Substitutions in an antibody Fv against a helix-turn-helix regulator from Mycobacteroides

The target is a helix-turn-helix transcriptional regulator from Mycobacteroides, possibly one domain of a longer protein. Proteins of this class typically bind DNA through a compact helical fold.

Target sequence: MTYSEQSVELSEQSTTYLRPVQVEEQYPVKANHLAQLRHQGRGPRYIKRGRLIAYRASDIEQWLNDGLVEPRPPVVPSTSSRRRKASA

The binder is an antibody Fv, a VH and a VL domain. Residues are numbered sequentially along each chain. Binder residues are always given with VH or VL; residues without a chain label belong to the target.

Starting binder, VH and VL: VH: QVQLVQSGAEVKKPGSSVKVSCKSSGGSISRYIISWVRQAPGQGLDWMGGILPAYDFTAYAQKFQGRVTISADIFSNTAYMELNSLTSEDTAVYFCARRGLGNGINGMDVWGQGTTVTVSS VL: QSALTQPPAVSGTPGQRVTISCSGSDSIIRNYEFNWYQQFPGTAPKLLIYSNNQRPSVVPDRFSGSKSGTSASLAISGLQSEDEAEYYCAAYLALKVPTVFGGGTQLTVL

The predicted pose of the binder on its target:
Amino acid sequence: MTYSEQSVELSEQSTTYLRPVQVEEQYPVKANHLAQLRHQGRGPRYIKRGRLIAYRASDIEQWLNDGLVEPRPPVVPSTSSRRRKASA
Amino acid sequence: QVQLVQSGAEVKKPGSSVKVSCKSSGGSISRYIISWVRQAPGQGLDWMGGILPAYDFTAYAQKFQGRVTISADIFSNTAYMELNSLTSEDTAVYFCARRGLGNGINGMDVWGQGTTVTVSS
Amino acid sequence: QSALTQPPAVSGTPGQRVTISCSGSDSIIRNYEFNWYQQFPGTAPKLLIYSNNQRPSVVPDRFSGSKSGTSASLAISGLQSEDEAEYYCAAYLALKVPTVFGGGTQLTVL
């Protein structure tokens, strides 16, 4: 998981945004998934100029954070009534 | 409110390994990047790497690549850093810190108390 | 050797405004978000500034950050004796890009 010199050079030459393949390199999300989300009108904020698609790192991070679902503890009274009776 | 509590000081021999724990209380680690930063005596801060626990997604500084393993257990709300093949140059205080995602505070706003690791024969 | 350069020491008298600089390549200054940390001897660093110029609510407003095309800066107005500490700049771009810390600046208050 080493940050490549090519990725740094691309950041230096472009805007502060990441192209979809760069997002896939830096975050746990696939470029194809991002494309599907864009087609659906969902997903992280992005900029589009002609065929160019770019994402801010903070918008990717916000989307990842918004998508987290914290497990809830079980409702205690109902779990006690479900216990299987001993059979054998 | 939110605290990161690290495991205690360790004295290690060259060639051995150390594993430092970082337990969060008052908040879940799953919404944060947990970073590891070390500071050798009289020296500055040295970023080692980090983890996004909900996705088990890690990043490492090049100088530690291959020697360091960062992990997390969301159920115990604890992150870990293991450093192998220790030398005297690894003598340092090791900190964990959390960093927010996206619109949150995206600096390291909560730090552990630090774990002193001394490598000597 | 850090990619971010800070002066090793800065001094001031109570009530003065002091500035600590953080310089690096044009690419880092242009593209990275800068944070500032305060560290007292024997303690963990404390976040003073994030996202170049944002201040956590617990940090007094006499601490401010800025970024130009040539450097990032931390300014401390109304200098107080308790501001005597080590100060680090740090730069962040994305998760797998290494976070860069400056070498630190010791602030002395006379």

The site combines two helical stretches, E25-Q26 and A57 to N65, with nearby loops that include S14 to T16, Y27, P28, R45, L68 and E70. It is rich in acid (E25, D59, E61, E70) but also offers greasy or aromatic surface at Y27, P28, L64 and L68. In the starting model, VH R31 forms a salt bridge with E70 and VH R99 one with E61. VH Y55 and VH F57 cover P28 and its neighbours, VH L101 sits against E61 and N65, and the third light-chain loop runs along Q26 and Y27. The structures and the verdicts alike come from computation: "better" and "worse" reflect predicted interfaces, not affinities measured in a laboratory.

The first variant carries VH F57W. In the second heavy-chain loop, VH F57 lies against Q26, Y27 and P28. Computed binding stays about level, and the parent sequence is unchanged. VH W57 keeps all three neighbours and adds a side-chain hydrogen bond to the backbone of Q26, while nearby VH L52 loses its contact with P28. One large aromatic replaces another here, which probably explains why so little changes.

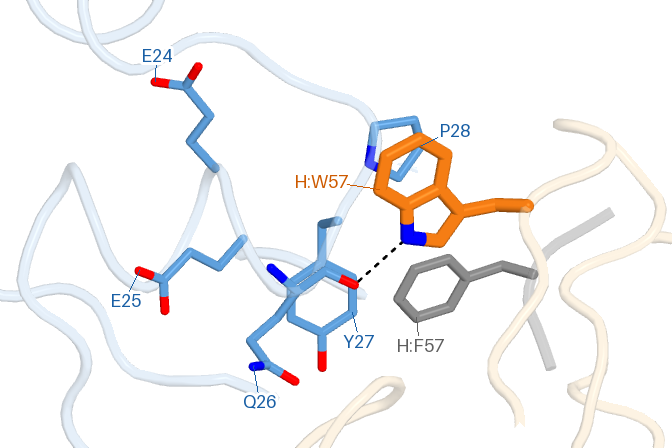
VH F57W beside E25, Q26, Y27 and P28, with the old side chain in gray, the new one in orange and the target's residues in blue. These views use one predicted model apiece and draw its polar contacts as dashes; the description keeps to bonds found in a majority of the models.

The next substitution is VL L95F, in the third light-chain loop. VL L95 packs against Y27 and makes a backbone hydrogen bond to it. The variant is predicted to bind far better, and it becomes the parent sequence. VL F95 retains both interactions, although the modelled pose shifts and VH G102 loses its backbone hydrogen bond to E61. A likely reason for the gain is that a phenylalanine ring offers Y27 a broader, aromatic partner than leucine does.

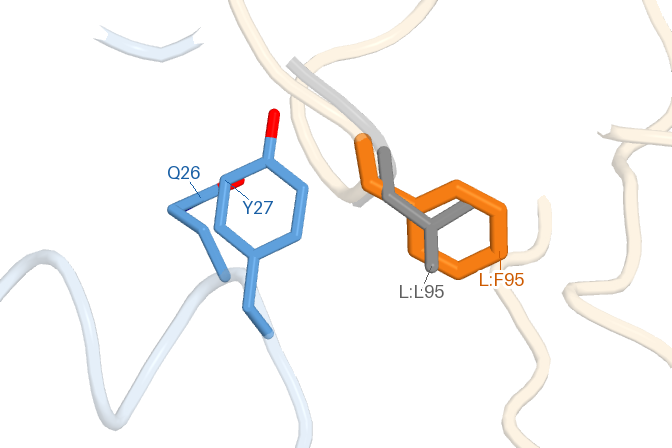
VL L95F beside Q26 and Y27.

Two substitutions then arrive together: VH L101I and VL F95M. VH L101 packs on E61 and N65 and makes a backbone hydrogen bond to N65; VL F95 holds Y27 as just described. Computed binding goes down by a large margin, so the parent sequence stands. VH I101 still touches E61 and N65 and VL M95 still touches Y27, but each position loses its backbone hydrogen bond. Methionine also removes the aromatic ring facing Y27, a plausible part of the loss, though the pair cannot show how the damage divides.

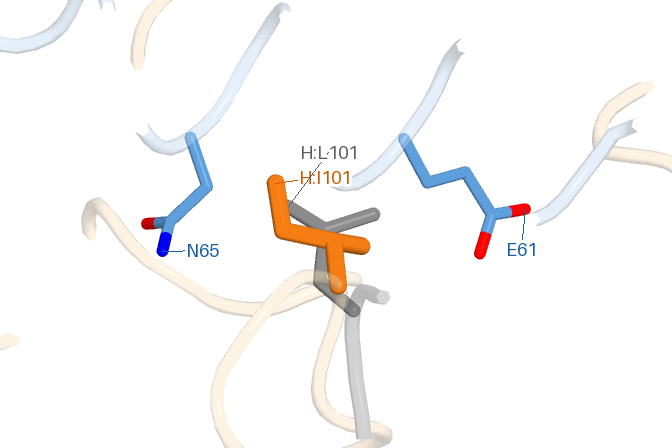
VH L101I beside E61 and N65.

VH Y55V changes a residue central to the second heavy-chain loop. VH Y55 packs on P28, L64 and L68, and its side chain hydrogen-bonds to the backbone of L64. This variant is predicted to bind far worse and is not carried forward. VH V55 only grazes P28, and VH L52 loses its contact there too. Valine is probably too small to span this surface, and it has no polar group to replace the lost hydrogen bond.

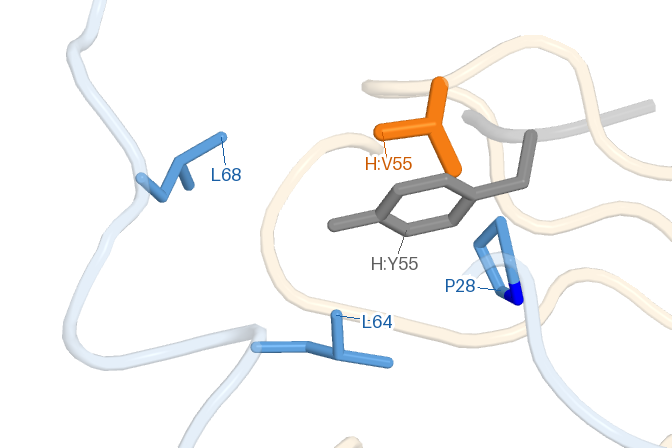
VH Y55V beside P28, L64 and L68.

VH N103R lies in the third heavy-chain loop, where VH N103 rests against Q62. The variant is predicted to bind better, and it is the new parent sequence. VH R103 keeps Q62, reaches R45 and S58, forms a salt bridge with D59 and makes a backbone hydrogen bond to Q62. The new charge pairing with D59 likely helps, even though R45, also positive, lies close by. Other contacts appear at a distance: VH R31 with N65, VL N31 with T16 and VL L93 with Y3.

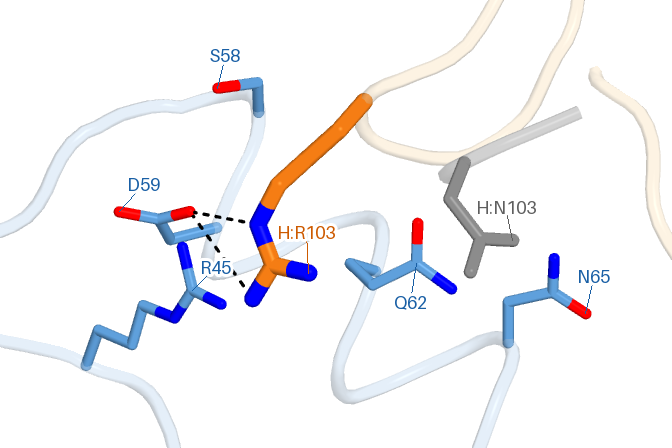
VH N103R beside R45, D59 and Q62.

The following variant combines VH F57L with VL K96R. VH F57 covers Q26, Y27 and P28; VL K96 packs on Q26 and makes a backbone hydrogen bond to it. Computed binding falls steeply, and the parent sequence is retained. VL R96 reproduces the lysine's contacts, whereas VH L57 no longer reaches Q26. VH L52, VH R103 and VL N31 each lose a contact as well. The smaller, non-aromatic leucine is the likelier source of trouble, but this variant alone cannot prove it.

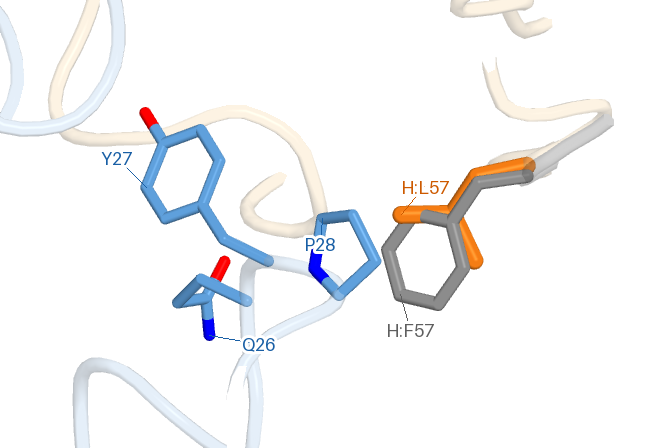
VH F57L beside Q26, Y27 and P28.

VH G100R and VL V97W are tried together next. VH G100 comes only marginally near E61, while VL V97 packs on Y3 and makes a backbone hydrogen bond to Q26. The variant is predicted to bind far worse, leaving the parent sequence in place. VH R100 gains no firm hold on E61, and VL W97 keeps only a passing contact with Q26. The whole pose moves, and contacts made by VH R31, VH R103 and VL N31 disappear. Two much bulkier side chains may not fit without displacing the loops, but the share owed to each is unknown.

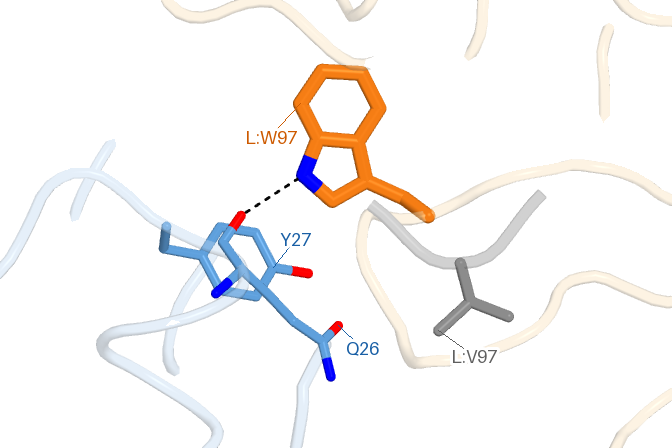
VL V97W beside Q26 and Y27, with the old binder laid onto the new pose.

VL Y92R replaces a tyrosine that hydrogen-bonds to E61. Predicted binding is about the same, and the parent sequence does not change. VL R92 forms a salt bridge with E61 instead. The pose shifts, and VH R31, VL N31 and VL L93 lose contacts with N65, T16 and Y3. One polar link to E61 is exchanged for another, and the losses elsewhere may offset any benefit from the added charge.

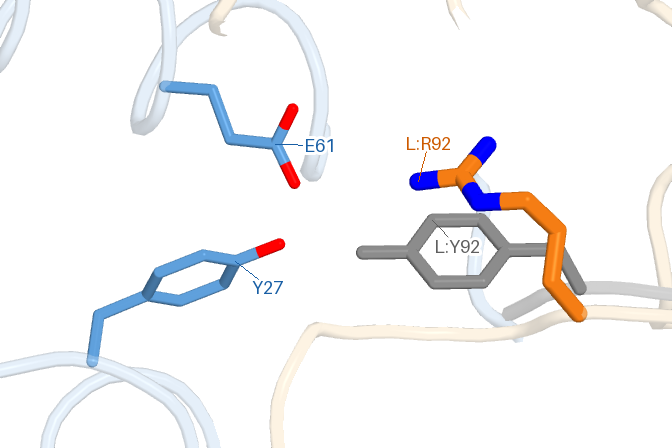
VL Y92R beside Y27 and E61.

VH L101I now returns by itself. VH L101 still packs on E61 and N65, with its backbone hydrogen-bonded to N65. On its own the substitution is predicted to bind worse, and it is set aside. VH I101 touches the same two residues but lacks the backbone hydrogen bond, and VH R31, VH L52 and VL L93 each drop a contact. Isoleucine matches leucine in size, so its different branching, close to the backbone, may be what disturbs the loop.

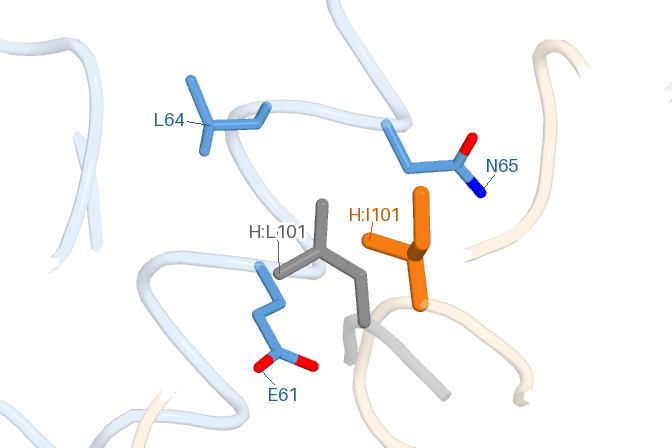
VH L101I beside E61, L64 and N65.

VH F57I tests another aliphatic side chain against Q26, Y27 and P28, the three residues VH F57 covers. Computed binding goes down, and the parent sequence keeps its phenylalanine. VH I57 holds only P28, and VH L52 loses that same proline. With no second substitution involved, the result suggests that this spot needs the breadth of an aromatic ring.

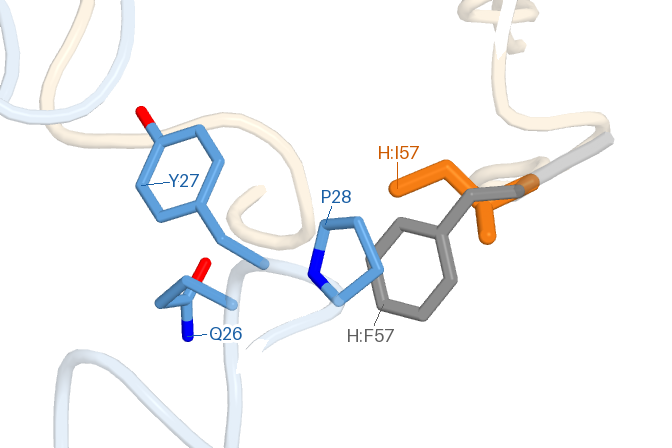
VH F57I beside Q26, Y27 and P28.

VH L101V shortens the side chain that packs on E61 and N65. Again the prediction is for worse binding, and the parent sequence holds. VH V101 still meets both residues but, like isoleucine, loses the backbone hydrogen bond to N65. The pose shifts, VH R31 gives up a hydrogen bond to N65, and contacts of VH L52 and VL L93 vanish. Valine is smaller than leucine and also branches next to the backbone; either feature could contribute.

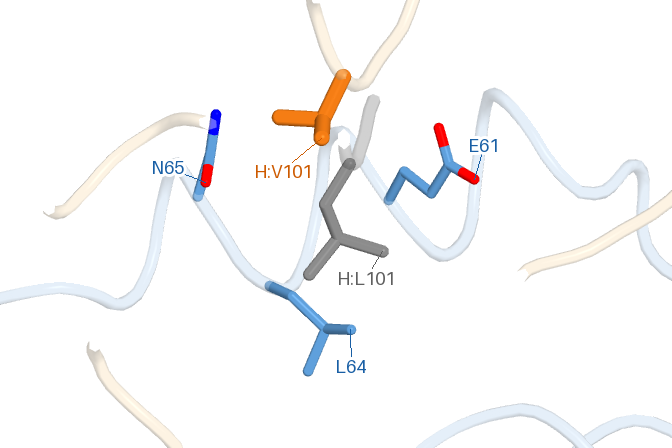
VH L101V beside E61, L64 and N65.

VH S28G and VL V97T come as a pair. VH S28 has no steady contact with the target; VL V97 packs on Y3 and makes a backbone hydrogen bond to Q26. Together they are predicted to bind better, and both enter the parent sequence. VH G28 remains without a steady contact. VL T97 keeps the backbone hydrogen bond and adds one from its side chain to Q26, while VL F95 gains a backbone hydrogen bond to Q26. Contacts of VL N31 with T16 and VL L93 with Y3 are lost. Threonine's polar group suits Q26, but the credit cannot be assigned to either substitution alone.

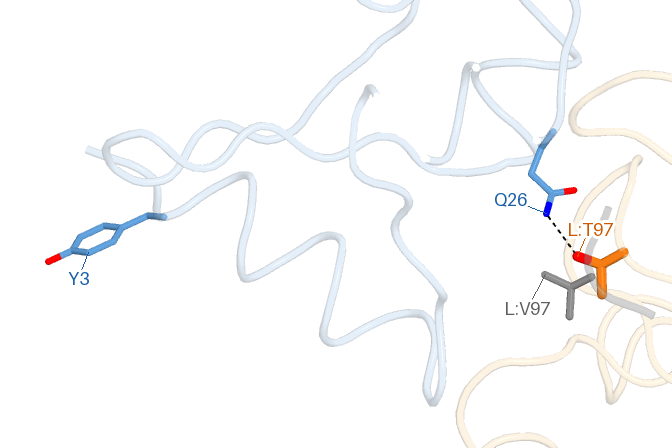
VL V97T beside Y3 and Q26.

The next pair is VH A54L and VL L93V. VH A54 packs on L68, and VL L93 on T16. The variant is predicted to bind worse and is dropped. VH L54 and VL V93 touch the same residues as before, so the contacts do not explain the decline, nor do they show which substitution causes it.

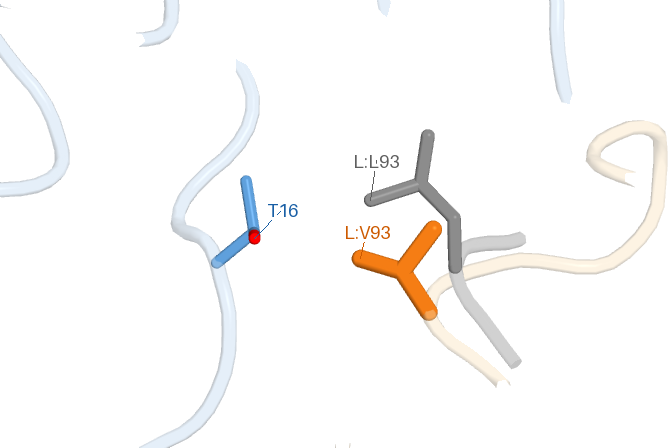
VL L93V beside T16.

VL N31Q is joined by VL K96R. VL N31 makes a backbone hydrogen bond to T16; VL K96 packs on Q26 and makes a backbone hydrogen bond to it. Computed binding hardly moves, and the parent sequence stays. Both new residues keep these interactions, though VL F95 loses its backbone hydrogen bond to Q26. Each exchange preserves chemical character, amide for amide and positive for positive, which fits the level result.

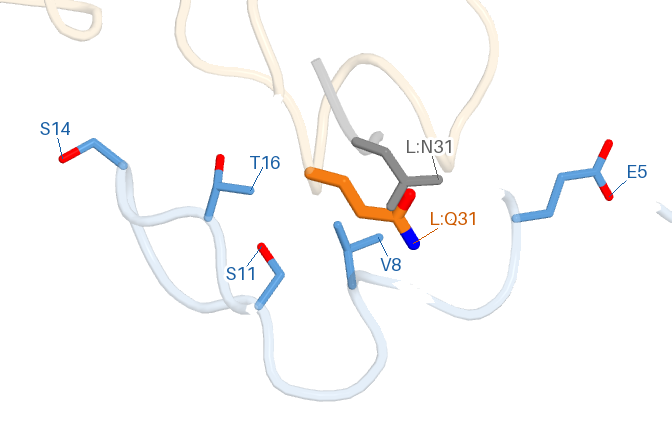
VL N31Q beside S14 and T16.

VL Y92R is examined again, now in the newer parent sequence, where VL Y92 still hydrogen-bonds to E61. The outcome is again about even, and the tyrosine remains. VL R92 forms its salt bridge with E61, this time with no other listed contact lost. Since VH R99 already pairs with E61, a second positive charge may add little.

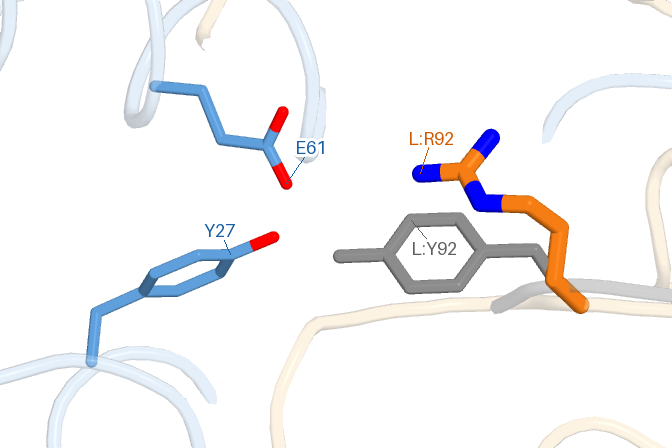
VL Y92R beside Y27 and E61.

VL R30K swaps one positive residue for another at the edge of the interface, where VL R30 lies only loosely near T15. Predicted binding is essentially unchanged, and so is the parent sequence. VL K30 hovers near Q13 instead. A side chain with so little contact probably has little influence.

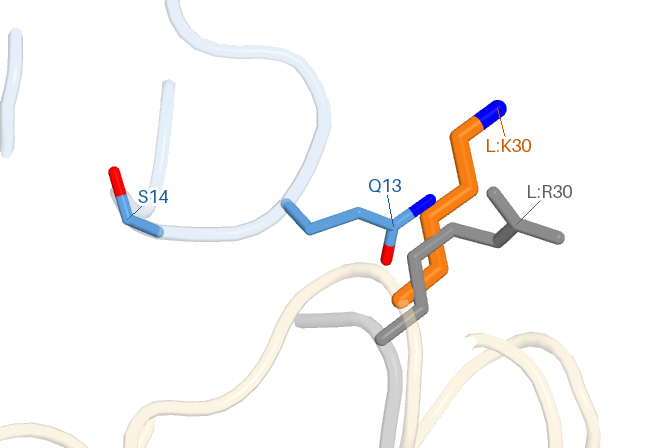
VL R30K beside Q13 and S14.

VH I33F enlarges a first-loop residue that makes only slight contact with E61. The variant is predicted to bind worse, and the parent sequence is kept. VH F33 does pack on E61, but VH R31 loses its packing on N65 and VL F95 its backbone hydrogen bond to Y27. A large nonpolar ring is a poor match for a charged glutamate, and its bulk may disturb neighbours.

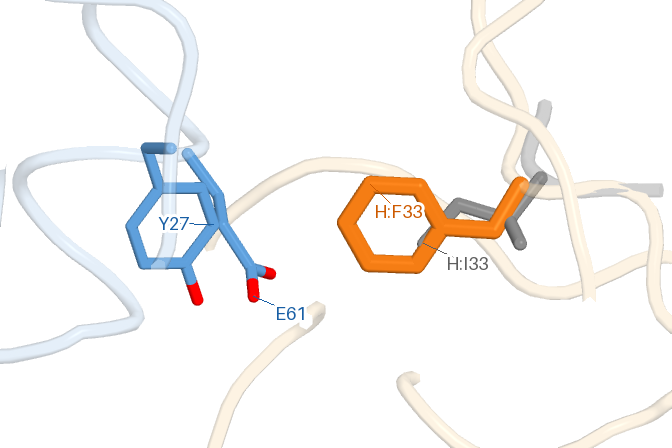
VH I33F beside Y27 and E61.

The best design is therefore the parent sequence carrying VL L95F, VH N103R, VH S28G and VL V97T, predicted to bind far better than the starting binder.

Final binder, VH and VL: VH: QVQLVQSGAEVKKPGSSVKVSCKSSGGGISRYIISWVRQAPGQGLDWMGGILPAYDFTAYAQKFQGRVTISADIFSNTAYMELNSLTSEDTAVYFCARRGLGRGINGMDVWGQGTTVTVSS VL: QSALTQPPAVSGTPGQRVTISCSGSDSIIRNYEFNWYQQFPGTAPKLLIYSNNQRPSVVPDRFSGSKSGTSASLAISGLQSEDEAEYYCAAYLAFKTPTVFGGGTQLTVL

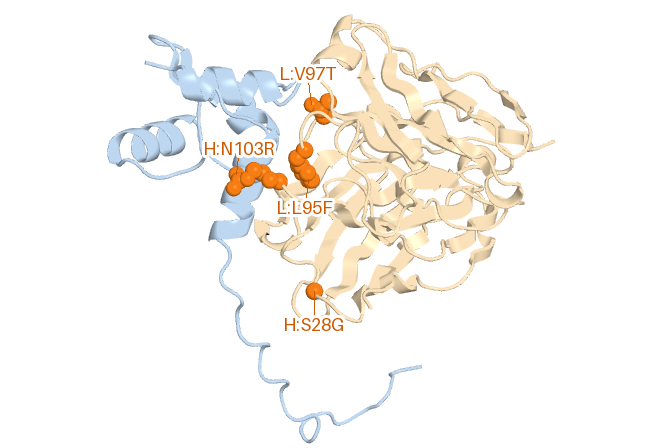
The complete final complex, with the target in pale blue, the binder in pale orange and the side chains that differ from the start as orange spheres.

For this target, the predictions favor broad aromatic side chains over Y27 and P28. VL 95 does best with phenylalanine; leucine is far weaker, and methionine fails in a pair. VH 57 accepts phenylalanine or tryptophan, while isoleucine costs binding and leucine does so in company. VH 55 favors tyrosine, which joins P28, L64 and L68 and also offers a polar group; valine loses most of this. VH 101 favors leucine over isoleucine or valine, both of which lose the backbone hydrogen bond to N65.

The acidic residues call for positive charge where it can pair: arginine at VH 103 meets D59, and VH R31 and VH R99 meet E70 and E61, although those two are never varied. More charge at E61 is not clearly useful, since tyrosine and arginine at VL 92 come out level. Beside Q26, a small polar residue at VL 97 looks promising, with the doubt that threonine is tested only alongside VH S28G. Bulk is best avoided at VH 33, and probably at VL 97 and VH 100, where the large residues are tried only together. VL 30 tolerates lysine or arginine, and the conservative changes at VL 31 and VL 96 are tolerated as a pair.